# Mutating a minibinder against a YbaK-domain protein

The target, a YbaK/aminoacyl-tRNA synthetase-associated domain-containing protein: MNTQDLYENNIKLLKSLNVQFKECTSEPVLSYETAEKVRKEFGLTGTESKSLFLKAKDGKYYMFVSVEGKRADFEKIKDKLGVKISVASQEELKSQTGCEPYCAIPFGYPKEITILIDPEIYNQQKFIFSPGPTEKTIEIAGKDVEIIFSALPNNKIRL

The starting 65-residue minibinder: HPPATPETVRAFADYVAWLLEQAPMSDEDVDDLIENMYREHLSIYGDRPASDELRRRMRALKAAR

In silico complex, binder last:
Amino acid sequence: MNTQDLYENNIKLLKSLNVQFKECTSEPVLSYETAEKVRKEFGLTGTESKSLFLKAKDGKYYMFVSVEGKRADFEKIKDKLGVKISVASQEELKSQTGCEPYCAIPFGYPKEITILIDPEIYNQQKFIFSPGPTEKTIEIAGKDVEIIFSALPNNKIRL
Amino acid sequence: HPPATPETVRAFADYVAWLLEQAPMSDEDVDDLIENMYREHLSIYGDRPASDELRRRMRALKAAR
């Protein structure tokens, strides 16, 4: 799986669910500074997603999905899972999900990856995320976030 | 191995700084992160002096939090 496959999975899902989306093409977004520039250039007013790829001591992989500006609570995640976790390597991110290094995405990767959902993602007026390729940014209405996540084949754990 | 540069070391260190800002972690969790990042950088670049420098920077970041 590569970023093109992730992109196709994202677009196919959005279209199959009849979710309206704004898709922007830009220079590669490899920093928060560039992400801010893209939001300003394209008039995006939504909340940026934040994803963190985690590995549990038992060998399972988790994608933590939240919003920019909210800190990840490792202790809460450990308590919820009942197992020690660590940040997965960038090589593991790419091999397990197809994401580019440092560019974890909220969905579109294989169903074997369990999603740890910060419910704050459901409280946004608009939601901004990457569909895989670093040159692409998508914005959707906040009301559609739960529709998307409910339809994913991945196991989901609400934090 | 691609060459390690000051830029590759800085990119890894910047990511660690970002993680420490985004996620409160215990000393043990941070030590695991540092070891994993060290090993990953060394695996990619094969450059022990550069990877040792990265480790020193990450340890400084841990101490400064």

The target's site combines hydrophobic residues (Tyr32, Leu52, Phe74, Val87, Tyr102), lysines (Lys50, Lys57, Lys84), a loop from Lys70 to Asp73, and the start of a helix at Ser89, Gln90 and Glu91. The binder meets it with its first two helices and the loop between them.

All structures and outcomes here come from computation, and none has been measured. Each candidate is made from, and compared with, the parent sequence, meaning the best design so far.

## The two helices facing the target

What does p.Glu40Lys do in the binder's second helix?

Result: It is predicted to destabilize the complex greatly. Glu40 lies against target Ser89, Gln90 and Glu91 and hydrogen-bonds to the backbone of the last two, despite sharing Glu91's charge. With lysine, no reliable binding arrangement emerges. Exposed backbone NH groups at the start of a helix welcome a carboxylate, and lysine probably cannot serve as their partner.

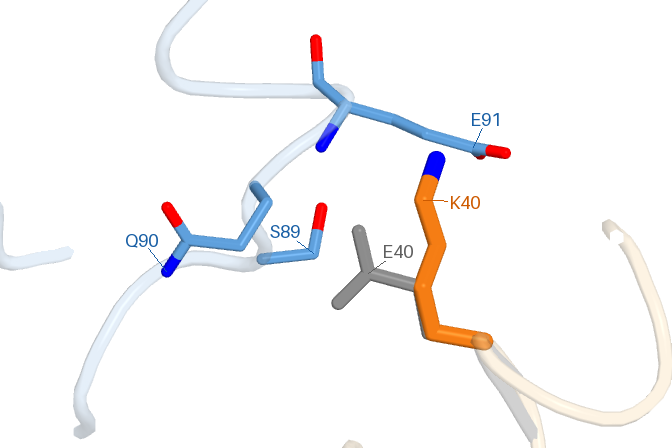
The p.Glu40Lys variant is laid onto the earlier design's pose beside target Ser89, Gln90 and Glu91, with the old side chain gray, the new one orange and target residues blue. These views use one predicted model apiece and draw its polar contacts as dashes; the description keeps to bonds found in a majority of the models.

How does p.Met25Tyr + p.Glu40His fare?

Result: A large destabilization is predicted. Binder Met25, in the loop, normally rests on target Phe74, but this candidate cannot be placed with confidence. Losing the Glu40 carboxylate is a plausible cause, although the tyrosine may contribute.

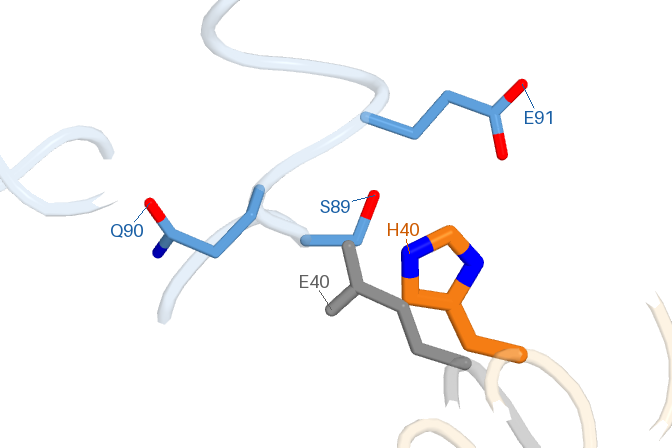
The p.Glu40His mutation is shown with target Ser89, Gln90 and Glu91.

What follows from p.Tyr15Val + p.Asp29Lys?

Result: The pair is predicted to destabilize the complex severely, leaving its geometry uncertain. Tyr15, in the binder's first helix, touches target Tyr102 and Gln90 and hydrogen-bonds to the latter. Asp29, in the second, forms a salt bridge with target Lys78. Valine lacks the hydroxyl and lysine reverses the charge, so either could be responsible.

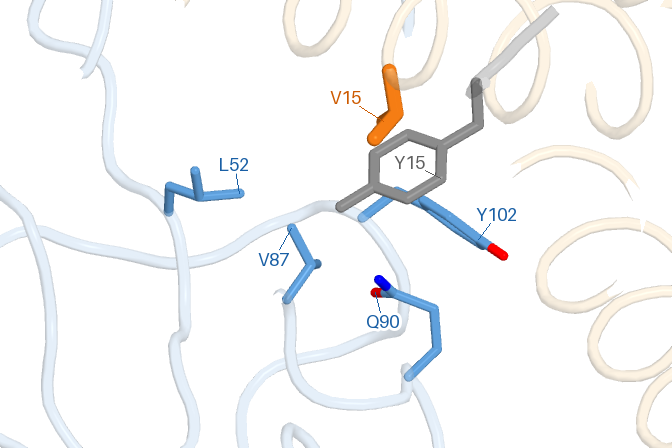
Target Leu52, Val87, Gln90 and Tyr102 are drawn around p.Tyr15Val.

What about p.Glu40Asp?

Result: This too is predicted to destabilize the complex greatly, with no dependable pose. Aspartate keeps the charge but is one methylene shorter, which suggests that the binder needs glutamate's reach to meet the target backbone at Gln90 and Glu91.

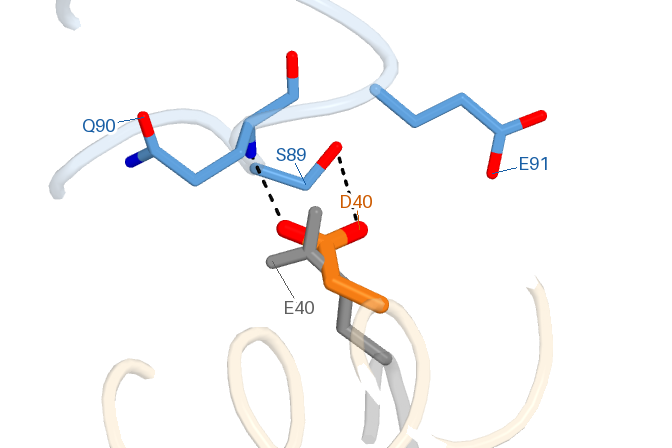
The p.Glu40Asp mutation appears beside target Ser89, Gln90 and Glu91.

What is the effect of p.Ala17Arg in the first helix?

Result: Predicted stability is essentially unchanged. Neither alanine nor arginine makes a lasting contact with the target, so the added charge has no evident partner there.

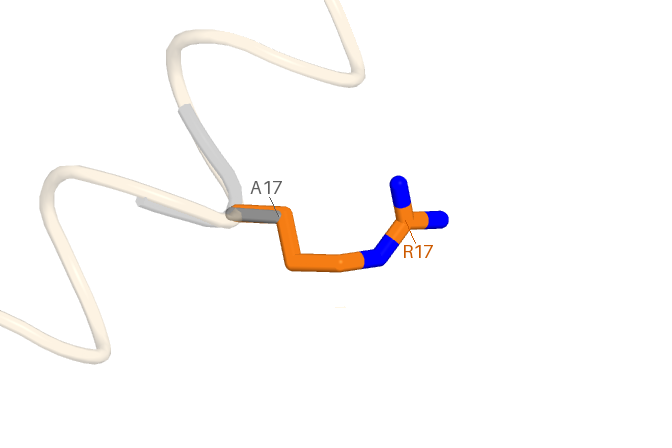
The p.Ala17Arg mutation is shown, with no target residue close enough to draw.

How does the complex respond to p.Asp29Val + p.Leu33Trp?

Result: It is predicted to be greatly destabilized, and the binder finds no convincing placement. Valine cannot keep Asp29's salt bridge to target Lys78. Binder Leu33 only grazes target Val87, yet tryptophan may be too bulky for that gap. The two effects cannot be separated.

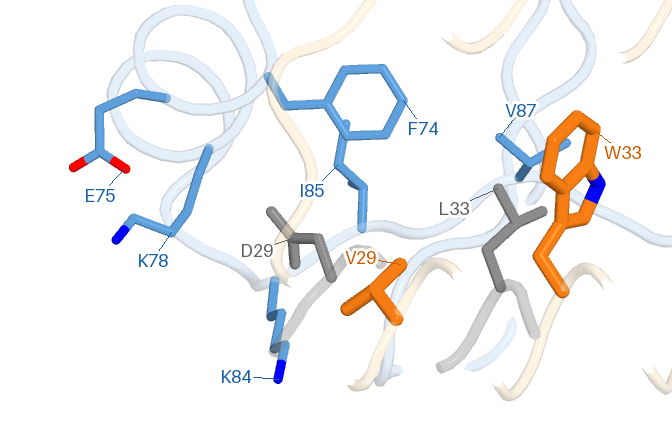
The p.Asp29Val + p.Leu33Trp pair is shown with target Phe74, Glu75, Lys78, Lys84, Ile85 and Val87.

What does p.Val16Phe bring to the first helix?

Result: It is predicted to stabilize the complex and joins the parent sequence. Neither side chain steadily touches the target, so contacts do not explain the gain. Better packing within the binder is one possibility.

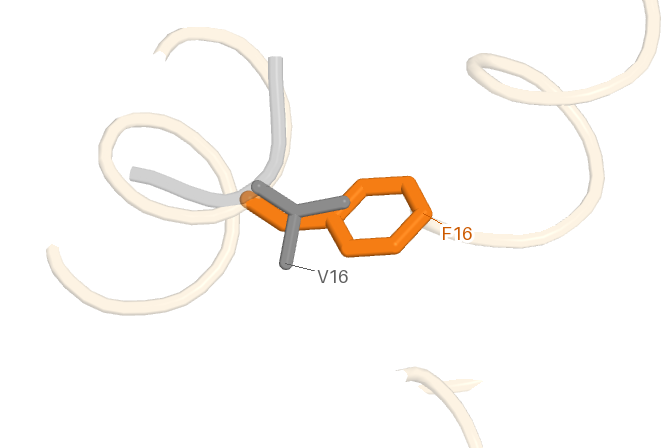
The p.Val16Phe mutation is shown, with no target residue within drawing distance.

What happens with p.Tyr15Leu + p.Glu21Lys?

Result: The prediction is a strong destabilization, without a trustworthy pose. Binder Glu21 engages target Arg71 through a backbone hydrogen bond, which lysine could in principle keep, though it brings positive charge near an arginine. Leucine gives up Tyr15's ring and hydroxyl. Suspicion again falls on position 15, without proof.

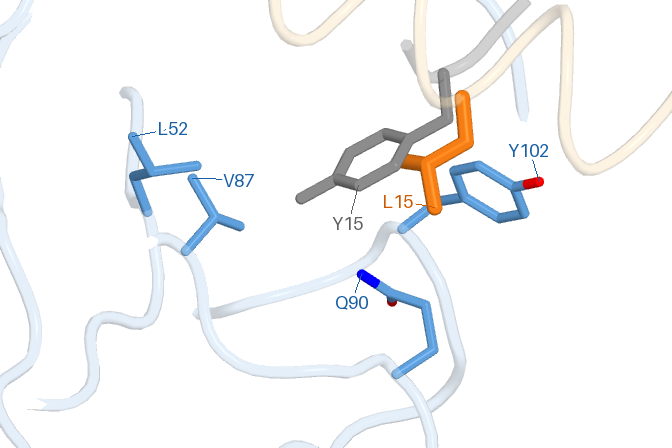
The p.Tyr15Leu mutation is shown among target Leu52, Val87, Gln90 and Tyr102.

## The connecting loop and its neighbors

How does p.Ala23Tyr + p.Asp32Glu compare with the parent sequence?

Result: Together they are predicted to stabilize the complex, and both are carried forward. Binder Ala23 touches only target Phe74 in the parent sequence, whereas Tyr23 spreads across Lys50, Leu52, Phe64 and Ala72. Binder Glu32 keeps the salt bridge to target Lys84. Neither mutation can be credited alone.

The surroundings shift too. Binder Gln22 now leans on target Lys50, while binder Pro24 gains a backbone hydrogen bond to target Phe74 and binder Asp29 settles against that residue. Three binder-to-target links disappear: the Tyr15 hydrogen bond to Gln90, Leu19's contact with Val87, and the Glu28 salt bridge to Lys84.

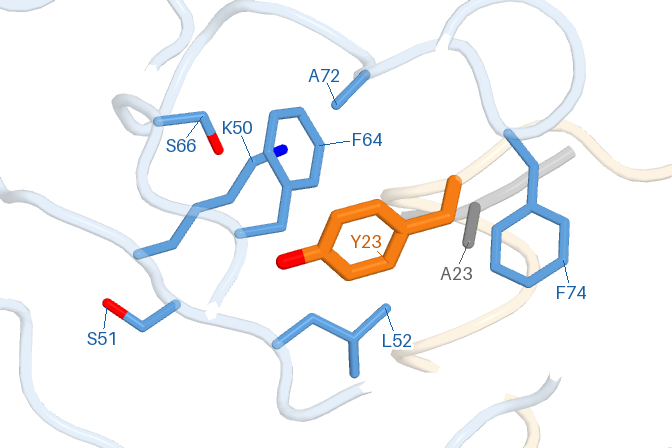
The p.Ala23Tyr mutation is shown with target Lys50, Ser51, Leu52, Phe64, Ser66, Ala72 and Phe74.

What does p.Asp29Glu do just beyond the loop?

Result: It is predicted to destabilize the complex greatly. Glutamate keeps the contact with target Phe74 and the salt bridge to Lys78, and no longer sits close to the like-charged Glu75, but it loses the packing against Lys78. That hardly explains so large an effect, though the position may need a short acidic side chain.

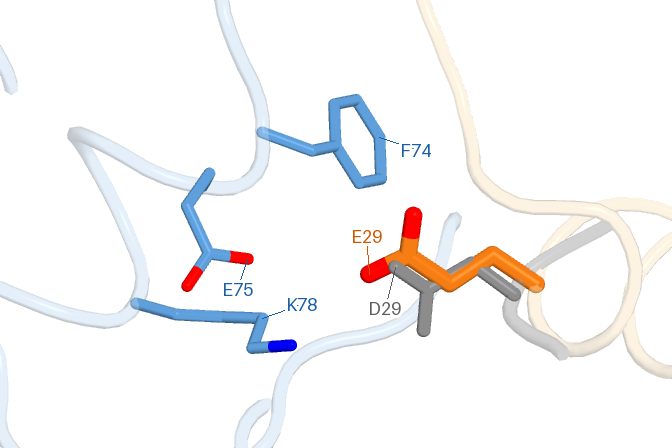
Target Phe74, Glu75 and Lys78 are drawn near p.Asp29Glu.

What comes of p.Pro24Ile within the loop?

Result: The complex is predicted to be stabilized, and Ile24 enters the parent sequence. Proline touches target Arg71 and makes a backbone hydrogen bond with Phe74. Isoleucine keeps both, adding contact with Asp73 and a backbone bond to Ala72, plausibly through the NH group that proline lacks. Binder Leu20 and Tyr23 also gain backbone hydrogen bonds to target Arg71, and Tyr23 reaches target Phe74.

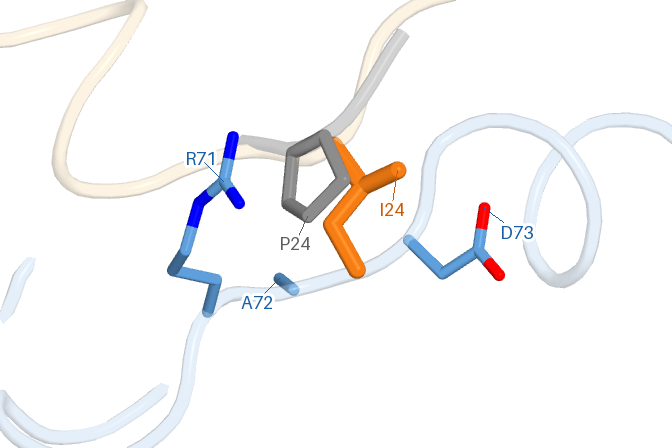
The p.Pro24Ile mutation is shown beside target Arg71, Ala72 and Asp73.

How does p.Tyr15Val + p.Tyr23Trp perform?

Result: A large destabilization of the complex is predicted. Binder Val15 still touches target Tyr102, and Trp23 covers the same five target residues as Tyr23, losing only the backbone hydrogen bond to Arg71. These modest differences leave the size of the drop unexplained.

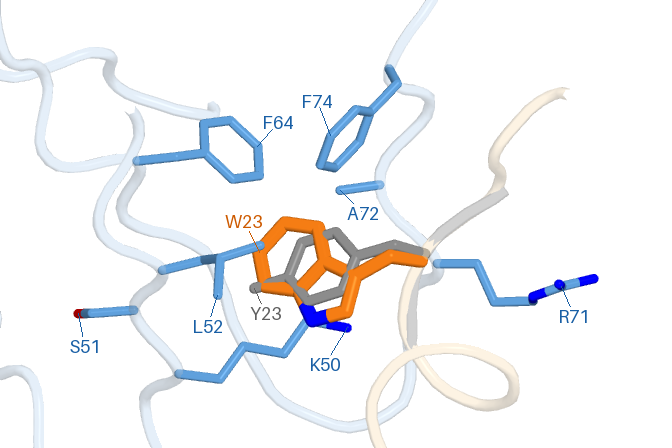
The p.Tyr23Trp mutation is shown with target Lys50, Ser51, Leu52, Phe64, Arg71, Ala72 and Phe74.

## The third helix, the loop and its flanks

What does p.Asp52Glu do in the binder's third helix?

Result: It leaves predicted stability about where it was. Neither acid has a persistent target contact, so the extra length has little to act on.

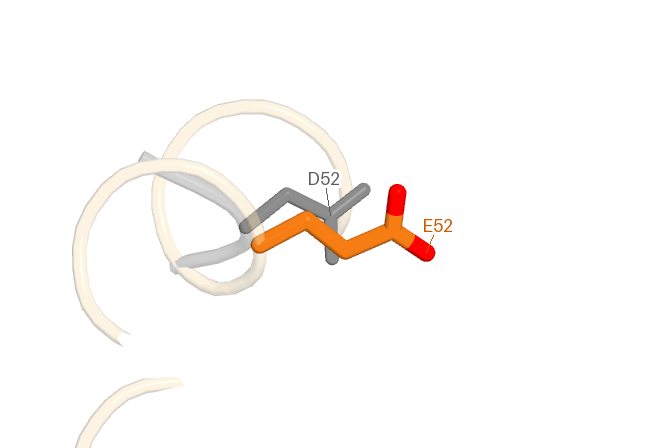
The p.Asp52Glu mutation is shown, with no target residue near enough to include.

What is the outcome of p.Tyr23His + p.Ile24Gln?

Result: This candidate is predicted to destabilize the complex. Binder His23 retains target Leu52, Ala72 and Phe74 but loses Lys50 and Phe64. Gln24 keeps both backbone hydrogen bonds while giving up packing on target Arg71 and Asp73. Both side chains are more polar, and either could account for the decline.

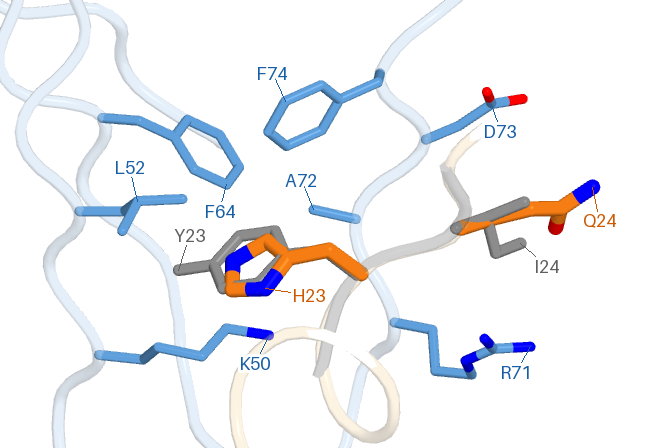
The p.Tyr23His + p.Ile24Gln pair is shown with target Lys50, Leu52, Phe64, Arg71, Ala72, Asp73 and Phe74.

What about p.Glu21Asp + p.Glu28Gly, on either side of the loop?

Result: The pair is predicted to be roughly neutral and is not kept. Binder Asp21 preserves the backbone hydrogen bond to target Arg71. Glycine removes the Glu28 salt bridge to target Lys84, which has reappeared in this parent sequence. That bridge seems dispensable, perhaps because binder Glu32 can pair with the same lysine.

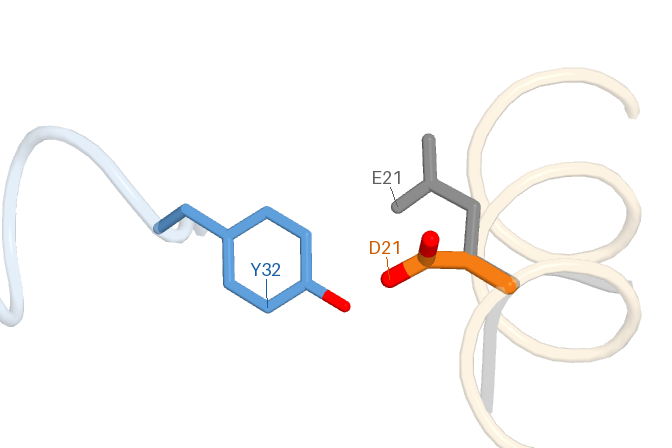
The p.Glu21Asp mutation is shown near target Tyr32.

How does p.Tyr23Val + p.Ile24His affect the complex?

Result: No appreciable change in stability is predicted, and the parent sequence stands. Binder Val23 touches only target Ala72 and Phe74, while His24 keeps its backbone bonds and target Arg71 but loses Asp73. Binder Tyr15 regains its hydrogen bond to target Gln90, and Leu19 shifts from target Leu52 to Val87. Binder Gln22 loses a backbone bond to target Lys50, and Glu40 stops packing on target Gln90. Gains and losses may cancel.

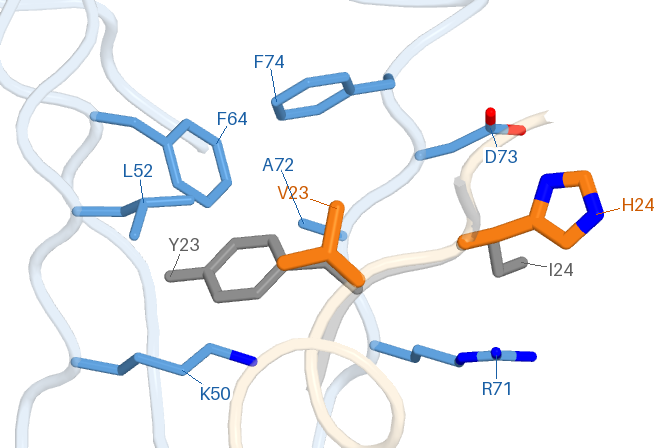
The p.Tyr23Val + p.Ile24His pair is drawn with target Lys50, Leu52, Phe64, Arg71, Ala72, Asp73 and Phe74.

What does p.Tyr23His + p.Glu28Asp yield?

Result: The combination is predicted to destabilize the complex. Binder His23 again misses target Lys50 and Phe64, and Asp28 fails to hold the salt bridge to target Lys84. Since losing that bridge seemed harmless with glycine, histidine is the likelier cause.

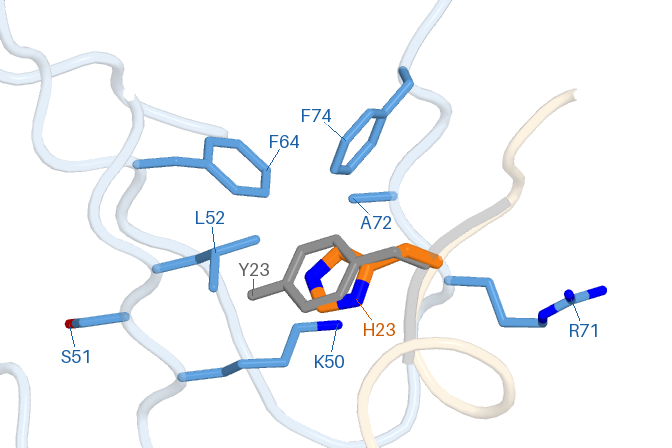
The p.Tyr23His mutation appears with target Lys50, Ser51, Leu52, Phe64, Arg71, Ala72 and Phe74.

What does p.Tyr23Trp do by itself?

Result: It is predicted to destabilize the complex. Tryptophan keeps the backbone bond to target Arg71 and all of tyrosine's packing partners except Lys50, so its larger ring may simply fit less well. The loss is milder than with p.Tyr15Val + p.Tyr23Trp, implying that Val15 carries a cost of its own.

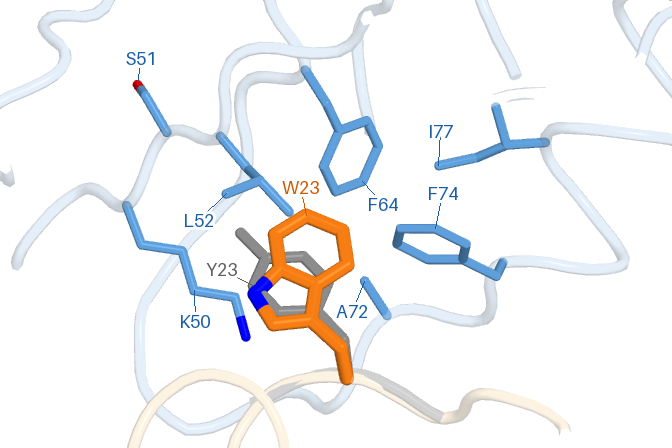
Target Lys50, Ser51, Leu52, Phe64, Ala72, Phe74 and Ile77 are drawn around p.Tyr23Trp.

How does p.Tyr23Ala + p.Ala60Glu fare?

Result: The pair is predicted to stabilize the complex, and both mutations are kept. Binder Ala23 gives up target Lys50, Leu52 and Phe64 but retains Ala72, Phe74 and the backbone bond to Arg71. Binder Tyr15 recovers its packing and hydrogen bond with target Gln90, and Leu19 trades target Leu52 for Val87. Binder Gln22 loses its backbone bond to target Lys50, and Asp29 is no longer close to target Glu75.

As with valine, a small residue at 23 may let the binder's first helix settle toward target Gln90 and Val87. Glu60, in the third helix, has no steady target contact, but an indirect contribution cannot be excluded.

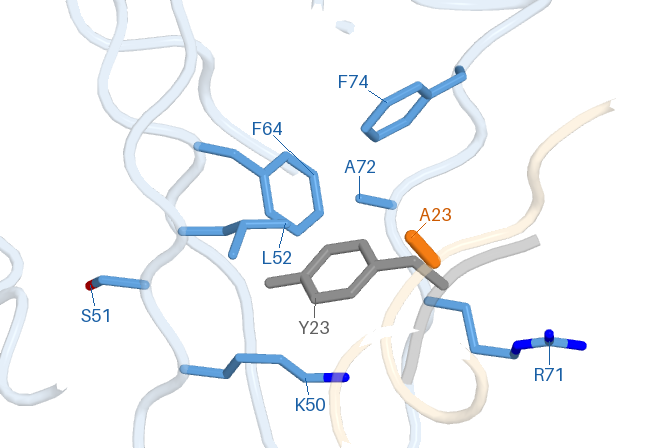
The p.Tyr23Ala mutation is shown with target Lys50, Ser51, Leu52, Phe64, Arg71, Ala72 and Phe74.

## The whole interface

The best design overall carries p.Val16Phe + p.Pro24Ile + p.Asp32Glu + p.Ala60Glu, with position 23 back at alanine. Its interface is modelled with confidence, and it is predicted to form a far more stable complex than the starting design.

Its sequence: HPPATPETVRAFADYFAWLLEQAIMSDEDVDELIENMYREHLSIYGDRPASDELRRRMRELKAAR

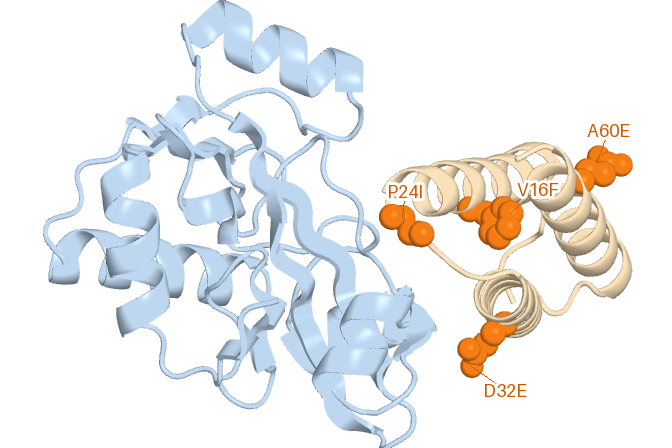
The final complex shows the target in pale blue, the binder in pale orange and the side chains that differ from the start as orange spheres.

The predictions favor two anchors around target Gln90. One is binder Glu40, whose carboxylate reaches the target backbone. The other is binder Tyr15, which hydrogen-bonds to Gln90 and rests on target Tyr102. Shortening the glutamate or reversing its charge is strongly disfavored, as is every candidate with an aliphatic residue at 15.

In the middle, the predictions favor backbone hydrogen bonds from binder residues 20 to 24 to target Arg71, Ala72 and Phe74, with isoleucine preferred over proline at 24. Position 23 appears in improved designs as alanine or tyrosine, while tryptophan and probably histidine are best avoided, so a broader contact patch is no guarantee of gain. Hydrophobic side chains complete the modelled fit: binder Trp18 on target Tyr32, Leu19 and Leu33 on target Val87, and Met25 on target Phe74.

Facing the target's lysines, the predictions favor acids of suitable length. Binder Asp29 pairs with target Lys84 in the final design and should stay short, while Glu32 bridges target Lys57 and Lys84. Binder positions 17, 28 and 52 appear tolerant, and Phe16 is favored even without a steady target contact.